Biochemist: The target is the preprotein translocase subunit SecB from Parapedobacter koreensis.

Target sequence: MDLAEFALVNQQYKFTPPDEDKIDVGALVDQYEIDIDFSINTQDNIRFQVYVAIGVNKNGALPGYAISSEGVGFFDFSKAADISKKEKGEFLQFSGISICINQMRGIIATLTSNGPFGKYLLPSIDVNDLLSEKLKAISKGGAKSPKASKTSPKK

Starting minibinder: SEEEEARRKAEEYIKNFKKIKKMVEESGEYSPEVRAEKLEYIDEAIEYLREEPIGEIPPFFLYFLN

Folding the sequences together gives this model.
């Protein structure tokens, strides 16, 4: 049960110069909002695709880097016939997502290595917080709908 | 305290799992066998969180794969 392959499927990069003559780049990039979403898909409960979308200052609220990256990790359990569905879920949820985030960390570091602010390293991600937010979103039955906030059920 | 925070998180997770359980019960898209499996895992997650409140979420994503 290993990462068989990782593929970058979408990449957007923009650099916006800061308006000020003097800027603390380290302090600025530390303020970047990090957005992460993921999904797990399979057709046969043996081969799984872990989709990860990472945004770094993606809305351009701050100067410097604005990055949006999407990647897919391919996990193959065909050589692990004794692994239960529950064990696959535990692996994918706790390790599989982290493995894919680490692949994206390397891709983003390479992407920015020749950039004006130098190499950007994605900070450590609390996977439990990430999973917690995803659980909350799922419990709302499609919280990612752009119309949900405008037509709030509490009206 | 860390114990109080873990219990608070577990209560929040249980609340969210209960909402998901209701969605699965009311959904028309699952066979009886698939629905039963999803509900069983959701119930196990809730029971685990009540007995052993920790800061981690039990596995649940395989139950929403298509």
């Amino acid at each position: 049960m290993d990462l068989a392959e990782f593929a970058l499927v979408n990449q957007q990069y923009k650099f916006t110069p800061p308006d000020e003559d003097k800027i603390d780049v380290g302090a600025l990039v530390d303020q970047y909002e990090i957005d992460i979403d993921f999904s797990i898909n399979t057709q046969d409960n043996i081969r799984f695709q872990v989709y990860v979308a990472i945004g770094v200052n993606k809305n351009g609220a701050l100067p410097g880097y604005a990055i949006s990256s999407e990647g897919v990790g391919f996990f193959d359990f065909s050589k692990a016939a004794d692994i239960s569905k529950k064990e696959k879920g535990e692996f994918l949820q706790f390790s599989g997502i982290s493995i894919c985030i680490n692949q994206m960390r390397g891709i983003i570091a390479t992407l920015t290595s020749n950039g004006p602010f130098g190499k950007y390293l994605l900070p450590s991600i609390d996977v439990n917080d990430l999973l917690s937010e995803k659980l909350k979103a799922i419990s709302k039955g499609g919280a990612k709908s752009p119309k949900a906030s405008k037509t709030s059920p509490k009206k | 305290s860390e114990e109080e925070e873990a219990r608070r998180k577990a209560e929040e997770y249980i609340k969210n799992f209960k909402k998901i359980k209701k969605m699965v019960e009311e959904s028309g898209e699952y066979s009886p066998e698939v629905r039963a499996e999803k509900l069983e895992y959701i119930d196990e997650a809730i029971e685990y969180l009540r007995e052993e409140p920790i800061g981690e979420i039990p596995p649940f994503f395989l139950y929403f794969l298509n």

How does the binder sit?

Structural biologist: Every structure and binding effect here is a computed estimate, untested by experiment. The binder's first helix lies along a target helix, with Y13, N16, F17, I20 and M23 covering the stretch from target S132 to G141. A binder loop, G55 to P59, makes backbone hydrogen bonds to target Q93 and N128 and leads into the third helix, where F61 rests against target L131, K134 and I138. Binder E12 and E37 form salt bridges with target K136 and K85. This design is our initial parent, the one each variant is compared with until a better one replaces it.

Biochemist: Would N16P leave the binder binding the target any differently from the parent?

Structural biologist: Yes, more weakly, by prediction. N16 touches target L135 and hydrogen-bonds to target S139, whereas the proline variant cannot be placed reliably. Proline has no backbone NH, so it probably disturbs the first helix as well as removing that bond.

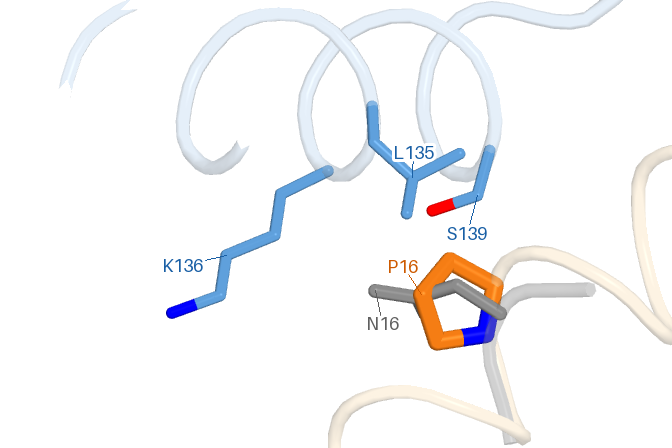
N16P near target L135, K136 and S139, with the old side chain gray, the new one orange and target residues blue. Throughout, dashed lines are the polar contacts of just the one model drawn; the text follows the consensus of the predictions, so the two can differ.

Biochemist: Say whether F60R, F61L and L65Q together raise binding.

Structural biologist: They don't; they lower predicted binding sharply, leaving no dependable binding mode. Loop residue F60 only grazes target Q93 and L65 has no consistent partner, so shrinking the well-seated F61 is a natural suspect, though the edits cannot be separated.

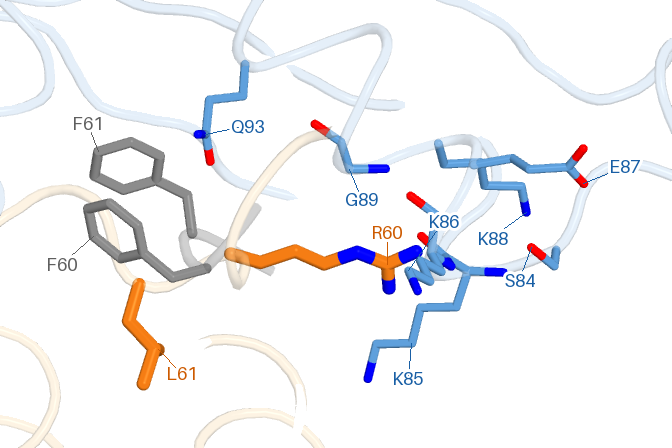
F61L and F60R overlaid on the parent's pose, near target K85, K86, G89 and Q93.

Biochemist: If the parent acquires P59F, which direction would binding move?

Structural biologist: Probably nowhere; the prediction stays flat. The loop proline lies against target E90 and F94. Phenylalanine instead reaches target L135 and makes a backbone hydrogen bond to target Q93, while binder P58 loses its own. The exchange seems to even out, and the parent is retained.

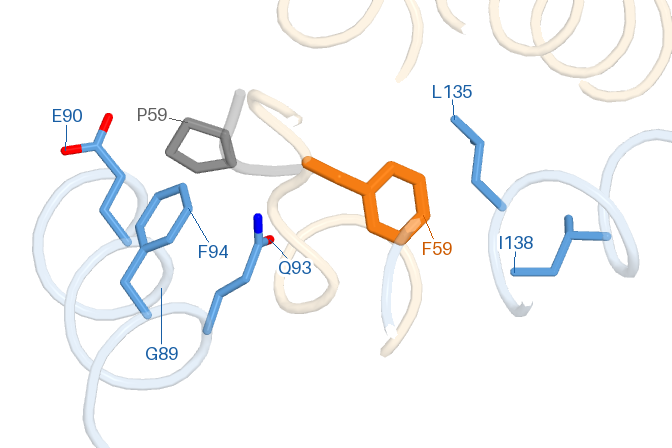
P59F with target E90, Q93, F94 and L135.

Biochemist: Which better describes the variant with E12P, F17L and F61L: a stronger binder than the parent, or a weaker one?

Structural biologist: A much weaker one, as modelled, with no trustworthy placement. E12P removes the charge that pairs with target K136 and puts proline in a helix. The leucines replace rings that cover target L135 and the neighbouring L131 and I138. Any of these could contribute.

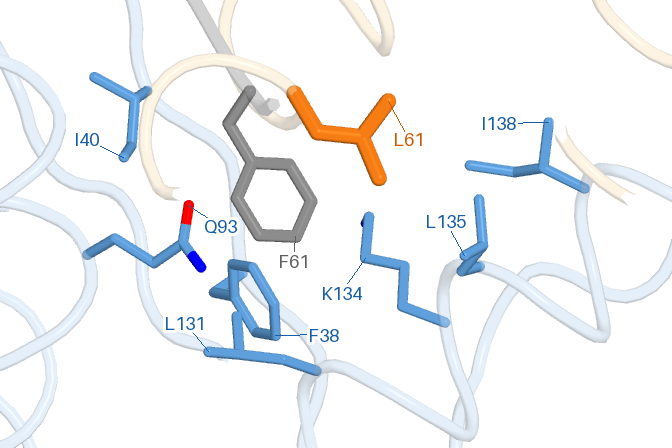
F61L among target L131, K134, L135 and I138.

Biochemist: Is the effect of P58H on affinity positive, negative, or null?

Structural biologist: Negative, in the prediction, and the complex becomes uncertain. P58 bonds to target Q93 through its backbone, which histidine could do in principle. My inference is that proline's rigidity holds the loop in a suitable shape.

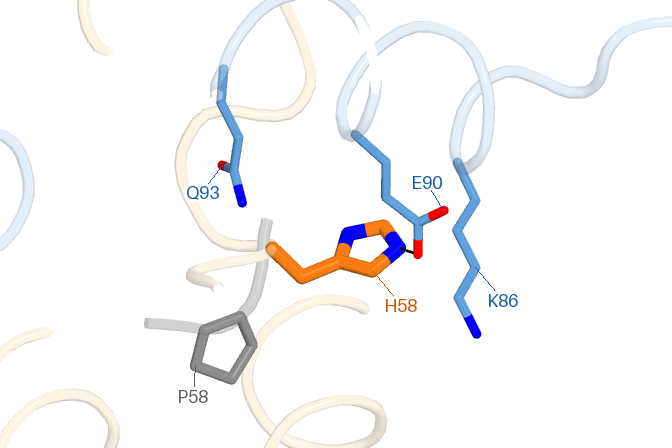
P58H beside target K86, E90 and Q93.

Biochemist: Would F17A, Y41F and F61Y together change how the binder holds the target?

Structural biologist: Yes, it is expected to hold far more weakly, and no clear arrangement emerges. F17A removes the ring against target L135. Y41F takes the hydroxyl from a second-helix residue touching target K86, and F61Y adds one in largely nonpolar surroundings. Lost packing and a poorly accommodated hydroxyl are both plausible causes.

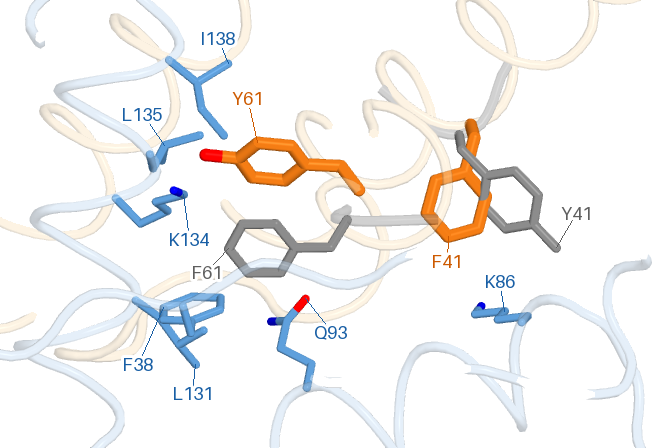
F61Y and Y41F superimposed on the parent's pose, with target K86, L131, K134 and I138.

Biochemist: Say whether combining K19Q, I57D and F61Y raises binding.

Structural biologist: It doesn't; computed binding falls steeply, and the variant has no convincing position. K19, in the first helix, touches target S139. I57 sits against target L131, S132 and L135 while its backbone bonds to target Q93 and N128. Burying aspartate there should be costly, although the other edits may share the blame.

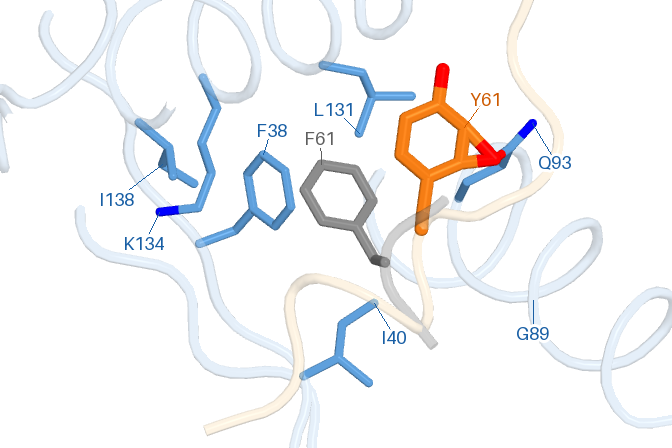
F61Y near target Q93, L131, K134 and I138.

Biochemist: Suppose the parent acquires N16Y, I20A and I57N. Which way would binding move?

Structural biologist: Far downward, most likely, with the modelled docking unresolved. Tyrosine adds bulk where N16 bonds to target S139, alanine shortens I20's reach toward target I138, and asparagine makes position 57 polar. This again hints that the leucines facing position 57 prefer a hydrophobic partner, without isolating that effect.

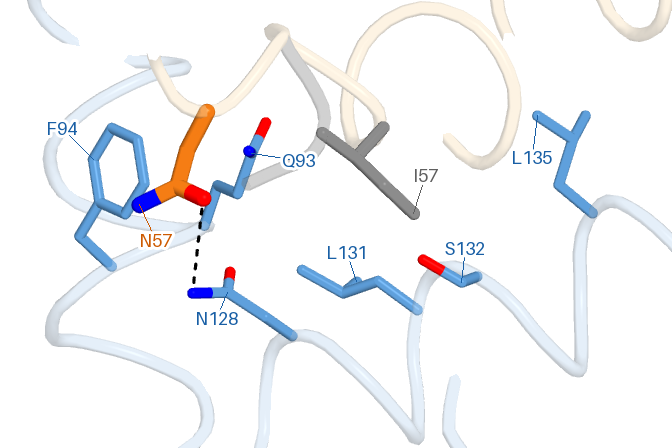
I57N with target Q93, N128, L131, S132 and L135.

Biochemist: Is the I20F variant better described as stronger or weaker than the parent?

Structural biologist: Weaker, by prediction. Isoleucine fits against target I138 and S139, but with phenylalanine the binder finds no secure seat. Both are hydrophobic, so shape probably matters: the ring may not fit between the helices.

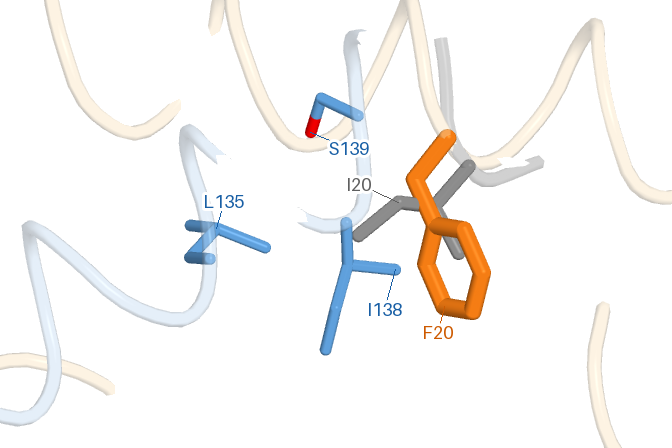
I20F facing target L135, I138 and S139.

Biochemist: Is the effect of L65I on affinity positive, negative, or null?

Structural biologist: Null, as computed. L65, near the end of the third helix, has no lasting target contact, while isoleucine reaches target F38 and I138. Those new contacts bring no evident gain, so the starting design remains the parent.

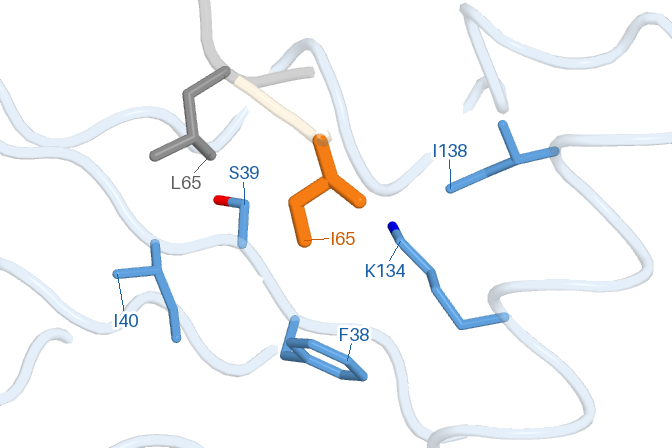
L65I near target F38 and I138, with the old binder overlaid on the new pose.

Biochemist: Would Y63L make the binder bind any differently?

Structural biologist: Yes, it is predicted to bind much more strongly. Y63 in the third helix has no stable partner, but leucine settles against target K85 and G89. Neighbouring binder L62 gains contact with target I97 and a backbone hydrogen bond to target Q93, although the salt bridge from binder E12 to target K136 disappears. Glycine leaves a shallow hollow on a helix, and leucine may fill it well enough to draw the binder closer. This variant becomes the parent.

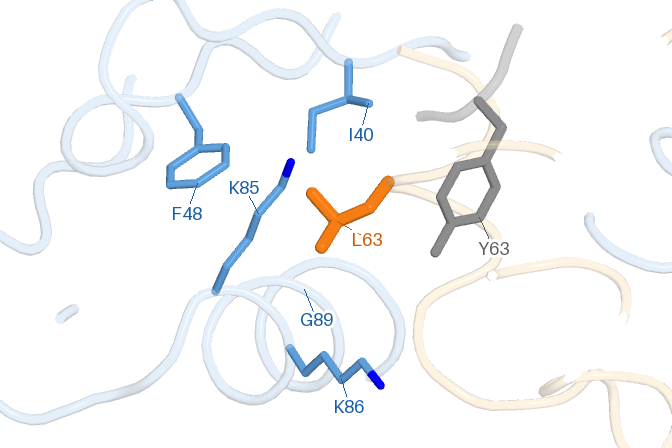
Y63L beside target K85 and G89, with the old binder superimposed on the new pose.

Biochemist: Say whether E56K raises binding.

Structural biologist: It does, in the prediction. This loop position touches target N128 as either glutamate or lysine, so the contacts don't explain the benefit of reversing the charge. E56K joins Y63L in the parent.

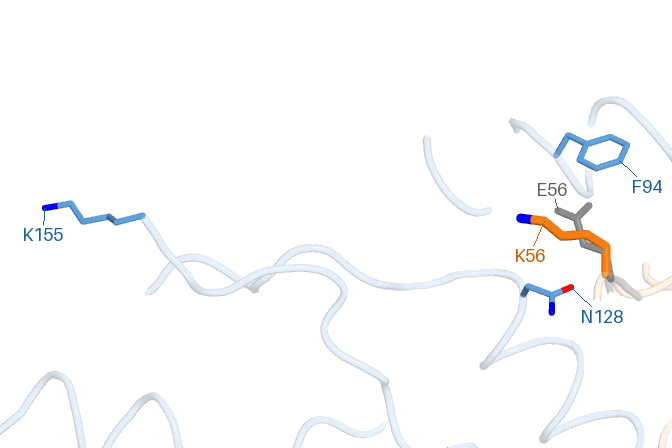
E56K with target F94, N128 and K155.

Biochemist: If that parent acquires Y13M, F60Y and F61Y, where would binding go?

Structural biologist: Sharply downward, most likely, and the modelled binder shifts. Methionine keeps Y13's contacts with target S132 and L135 but loses the hydrogen bond it makes to target N128 in this parent. Position 60 moves from target K86 to E90 and Q93. Y61 merely brushes target Q93, giving up F61's backbone bond there and its seat on target L131, K134 and L135. Binder I20 gains target L135, but K56 loses target N128, and I57 loses both N128 and L131. The hydroxyl at 61 may be dislodging the loop, though that edit never appears alone.

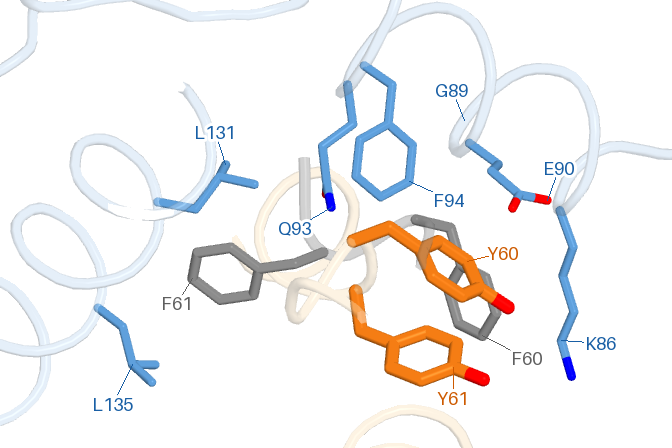
F61Y and F60Y among target K86, E90, Q93, L131 and L135.

Biochemist: Which better describes the variant with Y13Q, N16E and F60N: stronger or weaker?

Structural biologist: A stronger binder, as predicted. Q13 hydrogen-bonds to target S132 instead of N128 and stays against L135. E16 gives up the hydrogen bond to target S139 but adds contact with K136, whose positive charge should suit it. Where F60 simply leans on target K86, N60 bonds to that residue's backbone, touches G89 and makes a backbone bond to Q93. Binder E12 regains its salt bridge, while K56 loses target N128. Better polar pairing may explain the gain, but the credit is shared, and all three edits enter the parent.

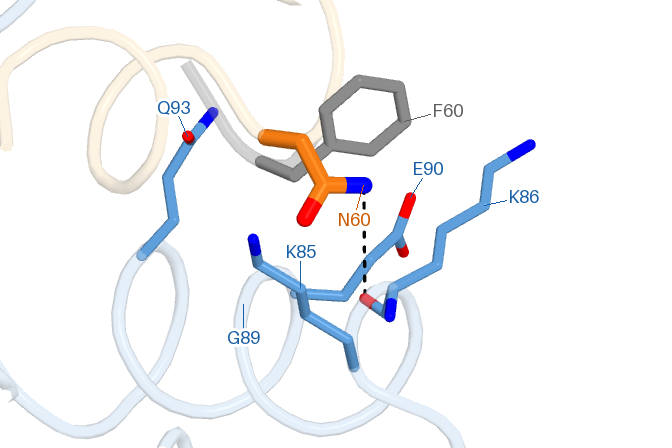
F60N beside target K86, G89 and Q93.

Biochemist: Is the effect of L63R on affinity positive, negative, or null?

Structural biologist: Strongly negative, in the model. Arginine abandons leucine's place against target K85 and G89 to hydrogen-bond with target N45 and touch F48. Binder N60 loses its bond to target K86 and its contact with G89, and E16 loses target K136. Like the original tyrosine, arginine seems a poor fit for the hollow, and its charge may be unwelcome near the target's lysines.

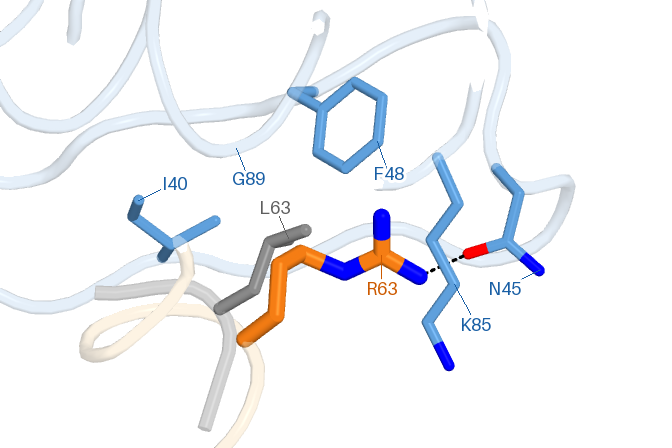
L63R with target N45, F48, K85 and G89.

Biochemist: Would Y30V, F61N and L62Q together alter binding?

Structural biologist: Yes, predicted binding is far weaker, with no credible placement. Y30, in a loop, only skims target K144. F61, however, covers target L131, K134 and L135, and L62 nestles among target F38, I40, L92, Q93 and I97. Replacing both with polar amides probably strips out the hydrophobic centre of the interface.

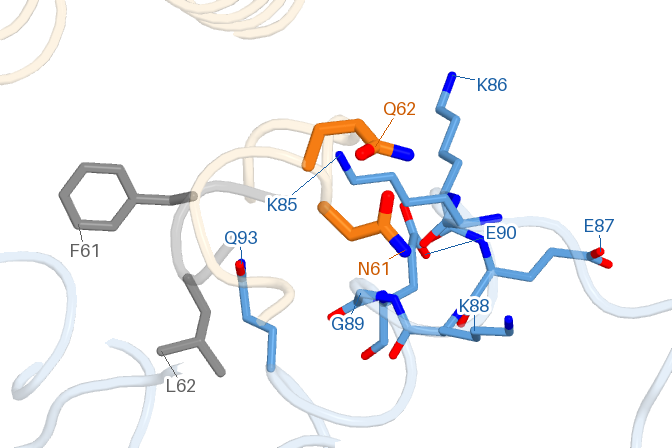
F61N and L62Q overlaid on the parent's pose, near target K86, G89, E90 and Q93.

Biochemist: Which design comes out best overall?

Structural biologist: The one carrying Y63L, E56K, Y13Q, N16E and F60N. Its modelled interface is confident, and it is predicted to bind far better than the start.

Final sequence: SEEEEARRKAEEQIKEFKKIKKMVEESGEYSPEVRAEKLEYIDEAIEYLREEPIGKIPPNFLLFLN

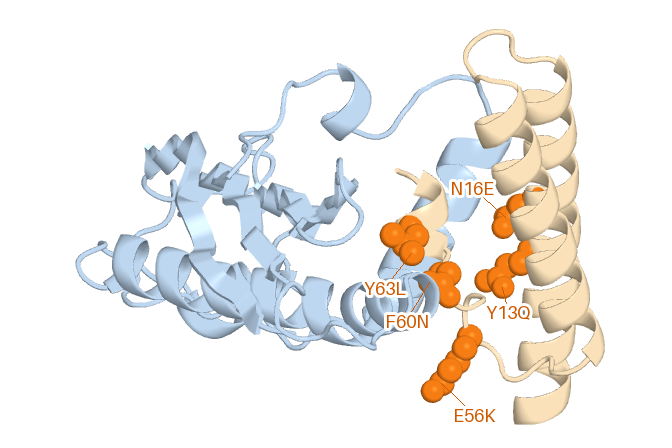
The final complex, with the target pale blue, the binder pale orange and side chains that differ from the start as orange spheres.

Biochemist: So what does this target want from a binder?

Structural biologist: The predictions favor a hydrophobic centre built from the binder's loop and third helix: I57 and F61 against target L131 and L135, L62 against target F38, I40, L92 and I97, and leucine at 63 beside target K85 and G89. Backbone hydrogen bonds to target Q93 and N128 hold this segment, with proline preferred at 58. Along the first helix, F17 covers target L135 and I20 meets I138.

Around that centre, they favor polar partners: Q13 for target S132, E16 near target K136 and N60 for the backbone of target K86, supported only as a set. Lysine beats glutamate at 56, and binder E12 and E37 pair with target lysines. Positions 59 and 65 tolerate the hydrophobic swaps tried.

They argue against proline in the first helix, phenylalanine at 20, and tyrosine or arginine at 63. Polar replacements at 57 and 62, and every replacement tried for F61, also look unfavorable, though that evidence comes entirely from combined edits.